Researcher: An arginine stands out at this site, with two binder glutamates reaching toward it. It belongs to the target, a butirosin biosynthesis protein H N-terminal domain-containing protein from Alphaproteobacteria.

The target sequence is: MTAPITFHDGYWYCYANATAMLLGAHGEDVAPQRIEVLSGVGLGAFIAEDGLPFFSGLAGTPDAGISCALAVLGFAIAEHATEAPDPVPFDWLAATVRTSPVVIGPLDMQFLSYNPGRPSVAGVDHYVLVSAIEGDQAVIYDPAGFAEMLISRADLAQAWRADAIVYKRGHFRAWSHPRRIAMPTRAAIEAQAWRNFKGLHAEAARLAAASGRLVDERALAWLARQVGRDALSPAQSAHLLHFALPLGVKRALDFARFFAASNPGLAQSKRRQAALFGRCHSHLMQRDRSAAADQLGHLAALEVQIREEIGAHEVQAPGG

The starting minibinder is: MSFRKNPLFHVYVLEELYEQLKGNPDEFDRKADELGKEAEKLPPEDRERFRREAERLKRLARR

Predicted starting complex, target first:
Amino acid sequence: MTAPITFHDGYWYCYANATAMLLGAHGEDVAPQRIEVLSGVGLGAFIAEDGLPFFSGLAGTPDAGISCALAVLGFAIAEHATEAPDPVPFDWLAATVRTSPVVIGPLDMQFLSYNPGRPSVAGVDHYVLVSAIEGDQAVIYDPAGFAEMLISRADLAQAWRADAIVYKRGHFRAWSHPRRIAMPTRAAIEAQAWRNFKGLHAEAARLAAASGRLVDERALAWLARQVGRDALSPAQSAHLLHFALPLGVKRALDFARFFAASNPGLAQSKRRQAALFGRCHSHLMQRDRSAAADQLGHLAALEVQIREEIGAHEVQAPGG
Amino acid sequence: MSFRKNPLFHVYVLEELYEQLKGNPDEFDRKADELGKEAEKLPPEDRERFRREAERLKRLARR
């Protein structure tokens, strides 16, 4: 028997909110923002193949980020995935949910039939908590603002198959039964977070080299040039204004808060990053592309500084 | 999460298109109509939201 679910319906960070709900059901009160910071998803920048800019790491994925954040916080977690894209493991889910709610994802949001805002849009990745199985339906707590929803087995199978979500690891991935196995000190949490962040930067660099993709300061510098030349498409502008810049601000502020006491230098760098994202957004709204491009140039330089500070931080394995 | 897959994607793109082309209302009309062809794939409520916003912005561009 687990505790009643505390609903976390944050617009951003669906995976962190779903994970926070899972932990809460097991008596662990962890803010979604801590899970997001420790996931490492928000470290870096890249330009997608379709030209859309993201202020997140090329290597930092939500599904790996859930596993990473839980381990850093001292939890063992039952993690399940299948090797094949069929059949949906509904019987496994039904058995598992009897003793723990289950985070599932990535899901393709277009198939979440309880959501009236699900147009014919394919490929939007999402994460939810399954709280129960009632016959051939799952009971869902969805961070998009939908609690106690029913979804049929058939619709769940389509959503959870997630064919358009390229970062996924295996199929039908799920997390359940968190068990606290350690109470790491703040210092130990940070030491492991530093190692993980270094690894994410290194992997993003490797992926960029293999693919020719623009990452980090190169992505930001490219974006600065596009803005300064008035070369953004309406789609790129809309993406920056409604998604990338506001999320970048929020991520940077959450990072700054996490490190405020223990690493004031990084916290200051992250607060500056948040301010630069906010100023860029404001200048784009004012149609002052020269000023917006200038902020992006400063962001490119700051990205190098943040990566170098993280990389220079000498961290040894705990106990070694 | 991909912004291109957001159900409001087409409305947000339309708003940015307007800001870029509001000084050229004939070109805005043509580009808005082209974007509207993609919006035809949306559920009825989202299609209607797009149409309302497109008509509003077309009128604004001609003031």

Modeller: Every structure and outcome here is computed, and none has been confirmed by experiment. Substitutions are always in the binder, and the partners they touch are the target's.

Researcher: What does Phe3Ile with Lys5Leu do?

Modeller: In the binder's N-terminal loop, Phe3 rests against Ala238, His239, His242 and Phe243, and Lys5 against Val121 and Val124. Predicted binding is essentially unchanged, so we keep the start. The mutant's placement is too uncertain to explain why.

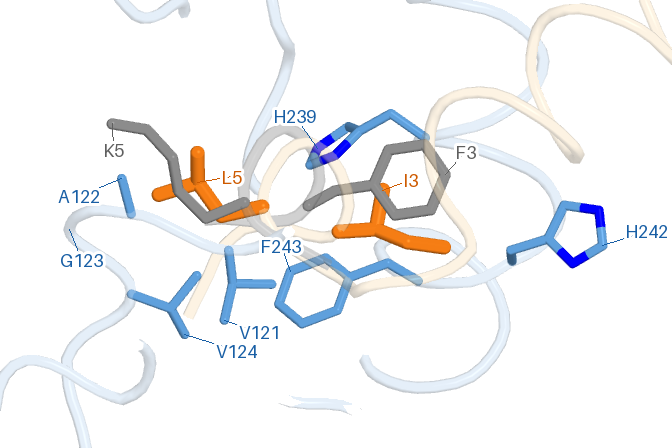
Phe3Ile and Lys5Leu near target Val121, Val124 and His242, with old side chains gray, new ones orange and target residues blue. Only one of the repeated predictions is pictured each time, with dashes for its possible hydrogen bonds; the text follows the consensus of the predictions, so the two can differ.

Researcher: And Phe3His with Arg4Ser?

Modeller: Phe3 has those same partners, while Arg4 grazes Val121. This mutant ranks about level and is set aside. His3 finds no steady partner and Ser4 brushes both valines, but binder Phe9 now meets Ala238 and His239, perhaps compensating.

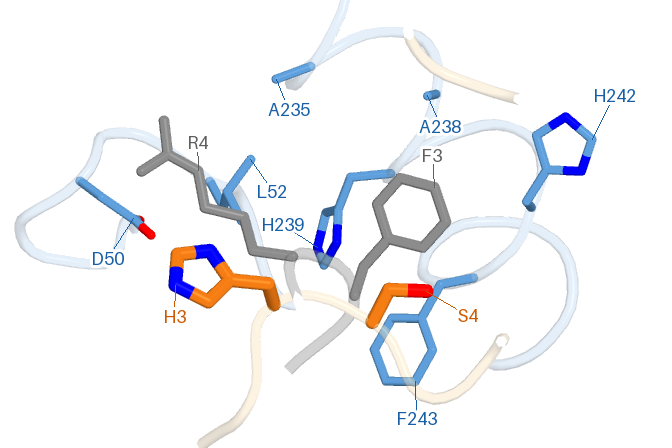
Phe3His and Arg4Ser near target Ala238, His239 and His242.

Researcher: What about Lys41Tyr with Pro43Thr?

Modeller: Lys41, in the second helix, has no stable contact, and Pro43, in a loop, touches Pro119. Predicted binding hardly moves, so neither stays. No reliable pose emerges to interpret.

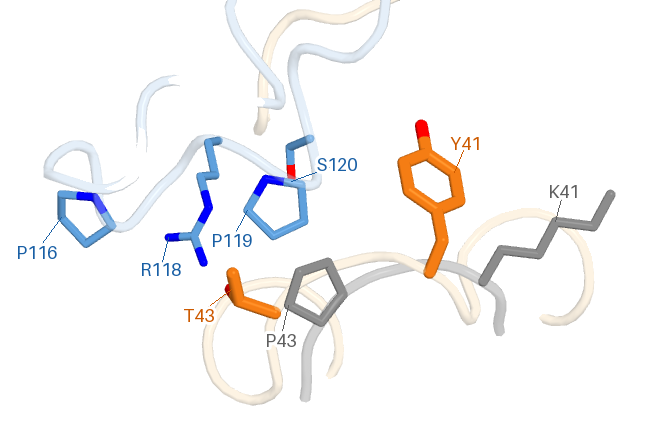
Lys41Tyr and Pro43Thr near target Pro119 and Ser120.

Researcher: Suppose we combine Lys5Gly, Tyr12Phe and Leu17Ile?

Modeller: Lys5 lies on the two valines, while in the first helix Tyr12 meets His242 and Leu17 meets Pro234. The mutant ranks worse and is dropped. Its position is uncertain, and no single substitution can be blamed.

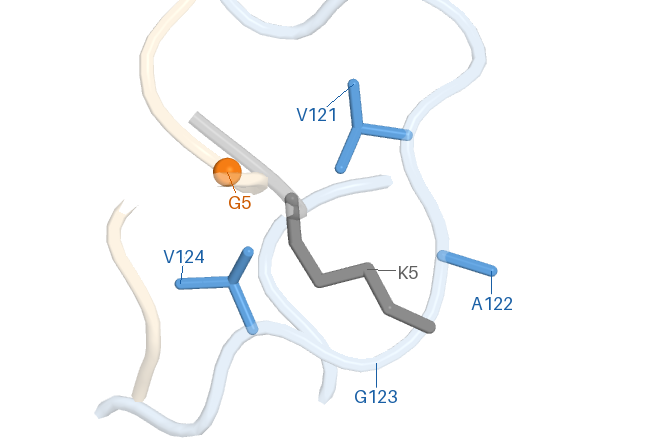
Lys5Gly near target Val121 and Val124, with the mutant overlaid on the earlier pose.

Researcher: How does Lys5Gly fare with Phe9Tyr?

Modeller: Lys5 again starts on the valines, and Phe9, in the first helix, lacks a steady partner. Predicted binding is improved, making this the working design. Gly5 only skims the valines and Tyr9 skims Ala235, but binder Met1 gains contact with Met109. Glycine's flexibility may let the loop settle differently, though its effect isn't isolated.

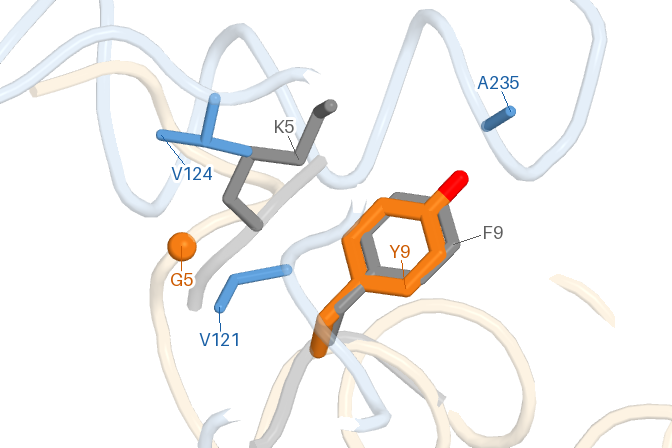
Lys5Gly and Phe9Tyr near target Val121, Val124 and Ala235, with the old binder overlaid on the new pose.

Researcher: What follows from Leu17Met and Gln20Lys?

Modeller: Both old residues lean on Pro234 from the first helix, and Gln20 hydrogen-bonds to the Leu232 backbone. The mutant is predicted to bind more tightly, and both substitutions carry forward. Those contacts persist, while Lys20 adds a salt bridge to Asp230 and a hydrogen bond to its backbone. That charge pairing plausibly outweighs the contacts lost between binder Asn6, Leu42 and Pro43 and target Tyr11, Ser120 and Pro119, respectively, although Met17 may contribute.

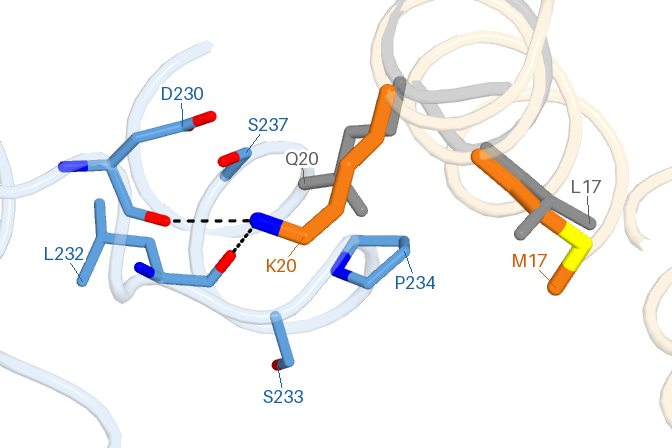
Leu17Met and Gln20Lys near target Asp230, Leu232 and Pro234.

Researcher: And Phe3Val with Asp46Leu?

Modeller: Phe3 now touches His242 and Phe243, while Asp46, in the third helix, has no regular partner. This ranks better and becomes the working design. Val3 sits against Ala238 and His239, its backbone hydrogen-bonding to His239, and Leu46 grazes Pro116 and Gly117. Binder Met1 gains a backbone hydrogen bond to Asp125 and contact with Phe243, and binder Ser2 reaches Phe54. The smaller valine may let the whole terminus fit more closely.

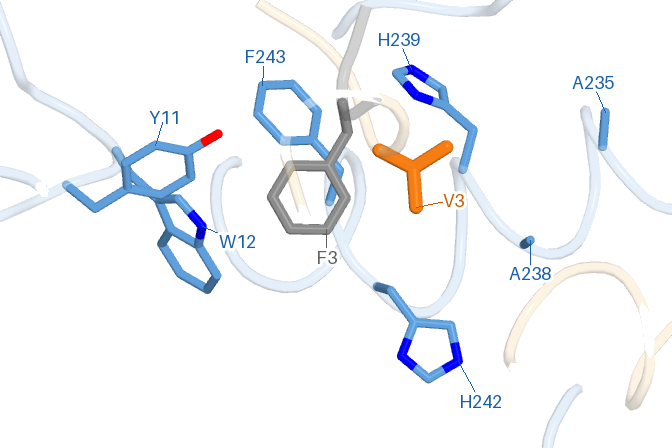
Phe3Val near target Ala238, His239, His242 and Phe243.

Researcher: What happens with Met1Leu, Gly5His and Pro7Gln?

Modeller: Met1 nestles among Tyr11, Cys14, Asp125, His126 and Phe243, the Gly5 backbone hydrogen-bonds to Tyr11, and Pro7 touches Gly117. Predicted binding is greatly reduced, so all are discarded. The mutant cannot be placed reliably, though branching at position 1 or altered loop geometry could spoil the fit.

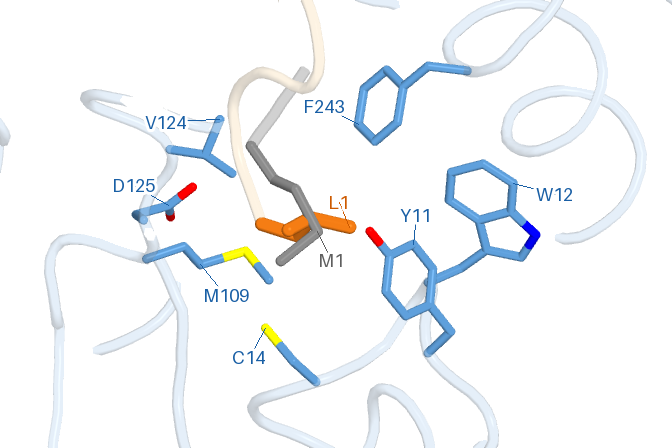
Met1Leu near target Tyr11, Cys14, Asp125 and Phe243.

Researcher: How about Glu19Gln with Leu46Ile?

Modeller: Glu19, in the first helix, forms a salt bridge with that arginine, Arg287, and Leu46 lightly touches Pro116 and Gly117. Predicted binding is about the same, and the working design stands. Gln19 still lies against Arg287 without the charge pair, while Ile46 has no lasting contact, suggesting this bridge is dispensable.

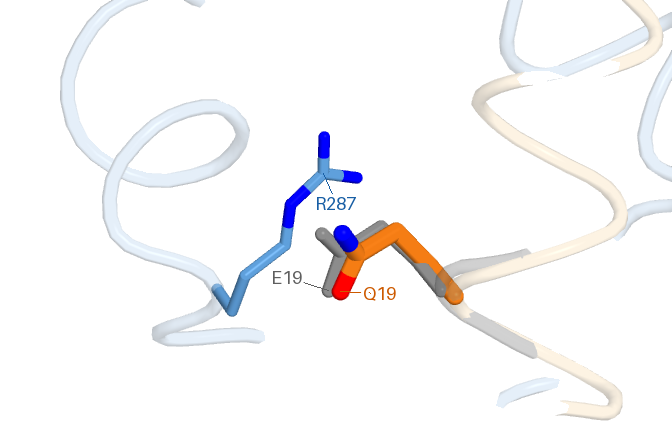
Glu19Gln beside target Arg287.

Researcher: And Glu16Met with Lys20His?

Modeller: Glu16 lies along Pro234, Ser237, Ala238 and Leu241 and also pairs with Arg287. Lys20 engages Asp230, Leu232 and Pro234. This mutant ranks far worse and is dropped. Met16 preserves the packing but not the salt bridge, and His20 merely brushes Asp230. Binder Glu19 also loses its packing against Arg287, which now has binder Lys22's like charge nearby. Poorer charge matching is the likely cause.

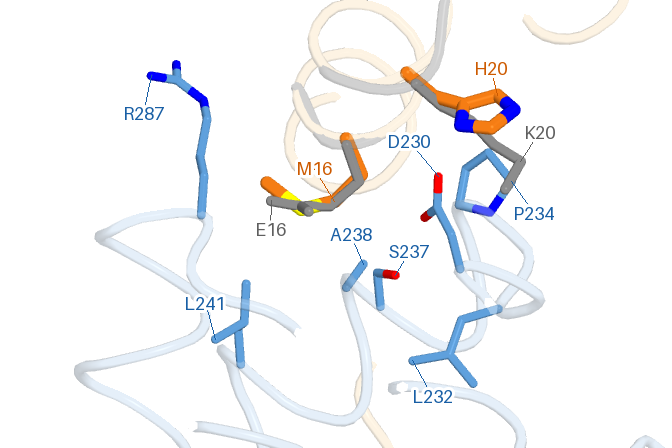
Glu16Met and Lys20His near target Asp230, Pro234 and Arg287.

Researcher: What do Gly5Ser and Tyr12Gln do?

Modeller: Gly5 bonds through its backbone to Tyr11, and Tyr12 rests on His242. The mutant is predicted to bind much more weakly, so neither is kept. Yet both contacts survive, and each new side chain adds a hydrogen bond to its partner. The contacts don't explain the loss, though glycine's backbone freedom or the aromatic ring may matter.

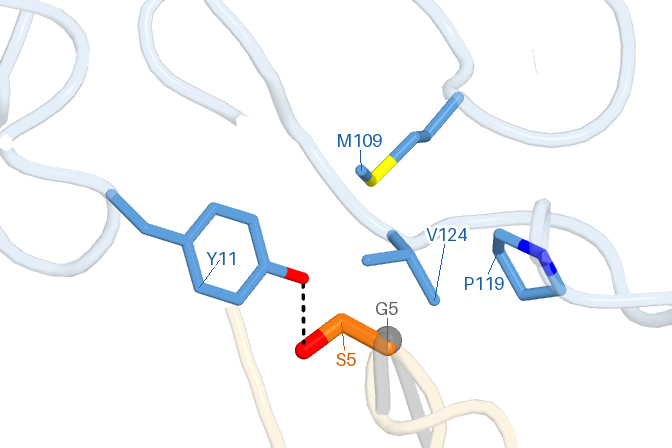
Gly5Ser near target Tyr11, Met109 and Val124.

Researcher: What of Glu16Tyr with Glu19Gln?

Modeller: Both glutamates pair with Arg287. Predicted binding is reduced, and the working design stays. Tyr16 keeps the helix contacts and hydrogen-bonds to His242, while Gln19 hydrogen-bonds to Arg287, but neither is charged. Since Gln19 is tolerated alongside Ile46, losing Glu16 is the likelier cost.

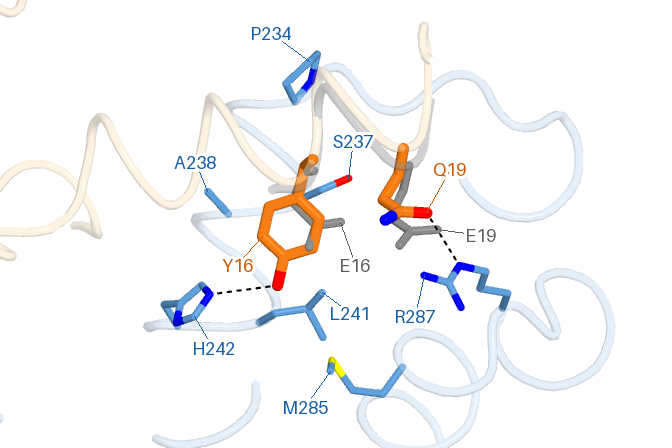
Glu16Tyr and Glu19Gln near target Leu241, His242 and Arg287.

Researcher: And Ser2Ile with Gly5Tyr?

Modeller: Ser2 touches Phe54, and Gly5 has its backbone bond to Tyr11. The pair ranks far worse and is left behind. Without a dependable pose, crowding of the loop by bulkier side chains is only a guess.

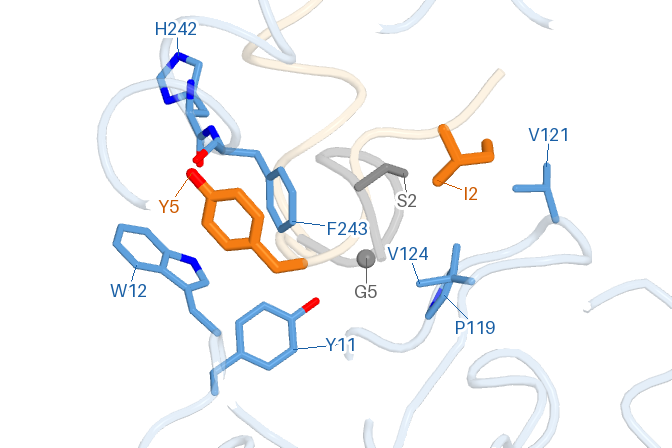
Ser2Ile and Gly5Tyr near target Tyr11, Val124 and Phe243, with the mutant overlaid on the earlier pose.

Researcher: Suppose we make Arg4Lys, Tyr12Phe and Glu19Tyr?

Modeller: Arg4 lies against Val121, Tyr12 against His242, and Glu19 pairs with Arg287. Predicted binding is improved, and all three enter the working design. Lys4 retains Val121 and adds a salt bridge to Asp50, Phe12 holds His242 without a hydroxyl, and Tyr19 rests against Arg287. The new charge pair may help, as may a ring beside arginine, but their shares can't be separated.

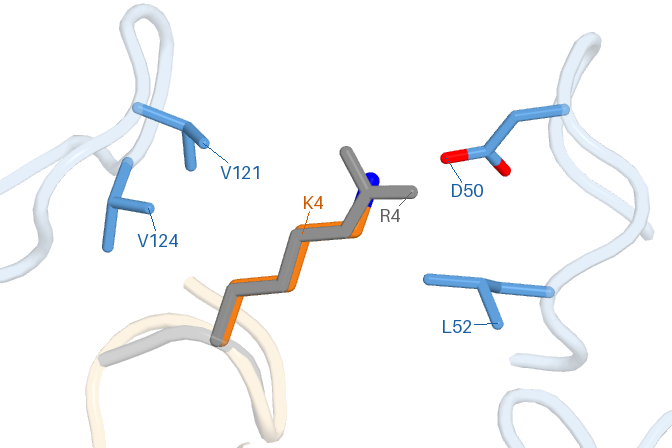
Arg4Lys near target Asp50, Leu52 and Val121.

Researcher: What about Ser2Ala, Phe12Ile and Lys20Leu?

Modeller: Ser2 meets Phe54, Phe12 meets His242, and Lys20 bonds to Asp230 and Leu232. Predicted binding is sharply reduced, so none stays. The pose is uncertain, but isoleucine lacks the ring and leucine cannot supply lysine's polar bonds, either of which could be costly.

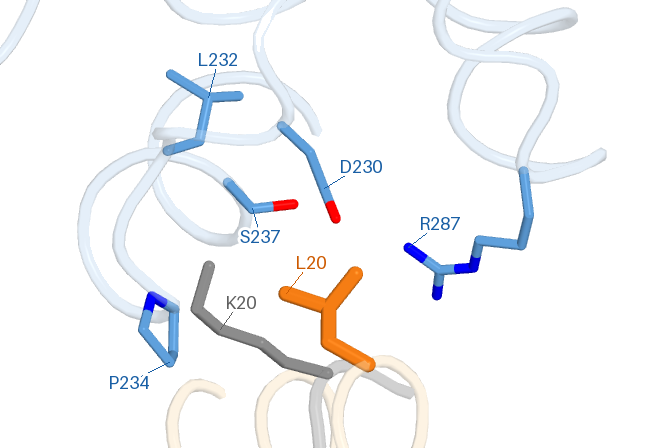
Lys20Leu near target Asp230, Leu232 and Pro234.

Researcher: Which design comes out best overall?

Modeller: The one carrying Phe3Val, Arg4Lys, Lys5Gly, Phe9Tyr, Tyr12Phe, Leu17Met, Glu19Tyr, Gln20Lys and Asp46Leu. It ranks far better than the start, with a confidently predicted interface.

Its sequence is: MSVKGNPLYHVFVLEEMYYKLKGNPDEFDRKADELGKEAEKLPPELRERFRREAERLKRLARR

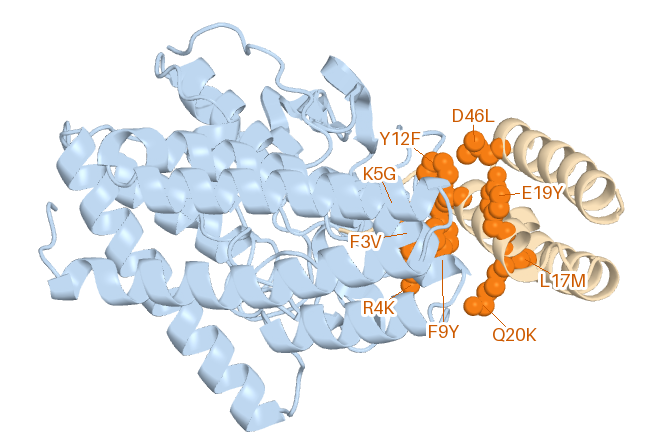
The final complex, with the target pale blue, the binder pale orange and side chains that differ from the start as orange spheres.

Researcher: So what does this target want from a binder?

Modeller: The substitutions come in groups, so individual preferences are inferred. The predictions favor a closely fitting N-terminal loop, with Met1 among target Tyr11, Cys14 and Phe243, small Ser2 by Phe54, compact Val3 by His239, Lys4 paired with Asp50, and glycine at position 5. On the first helix they favor an aromatic ring at 12 against His242, hydrophobic Val13 and Met17 over Pro234, Glu16 paired with Arg287, and Lys20 paired with Asp230. Position 19 accepts glutamine or tyrosine as well as glutamate.

The predictions disfavor combinations that put a side chain back at 5, remove the ring at 12, or lose the charge at 16 or 20, even when new hydrogen bonds appear in exchange.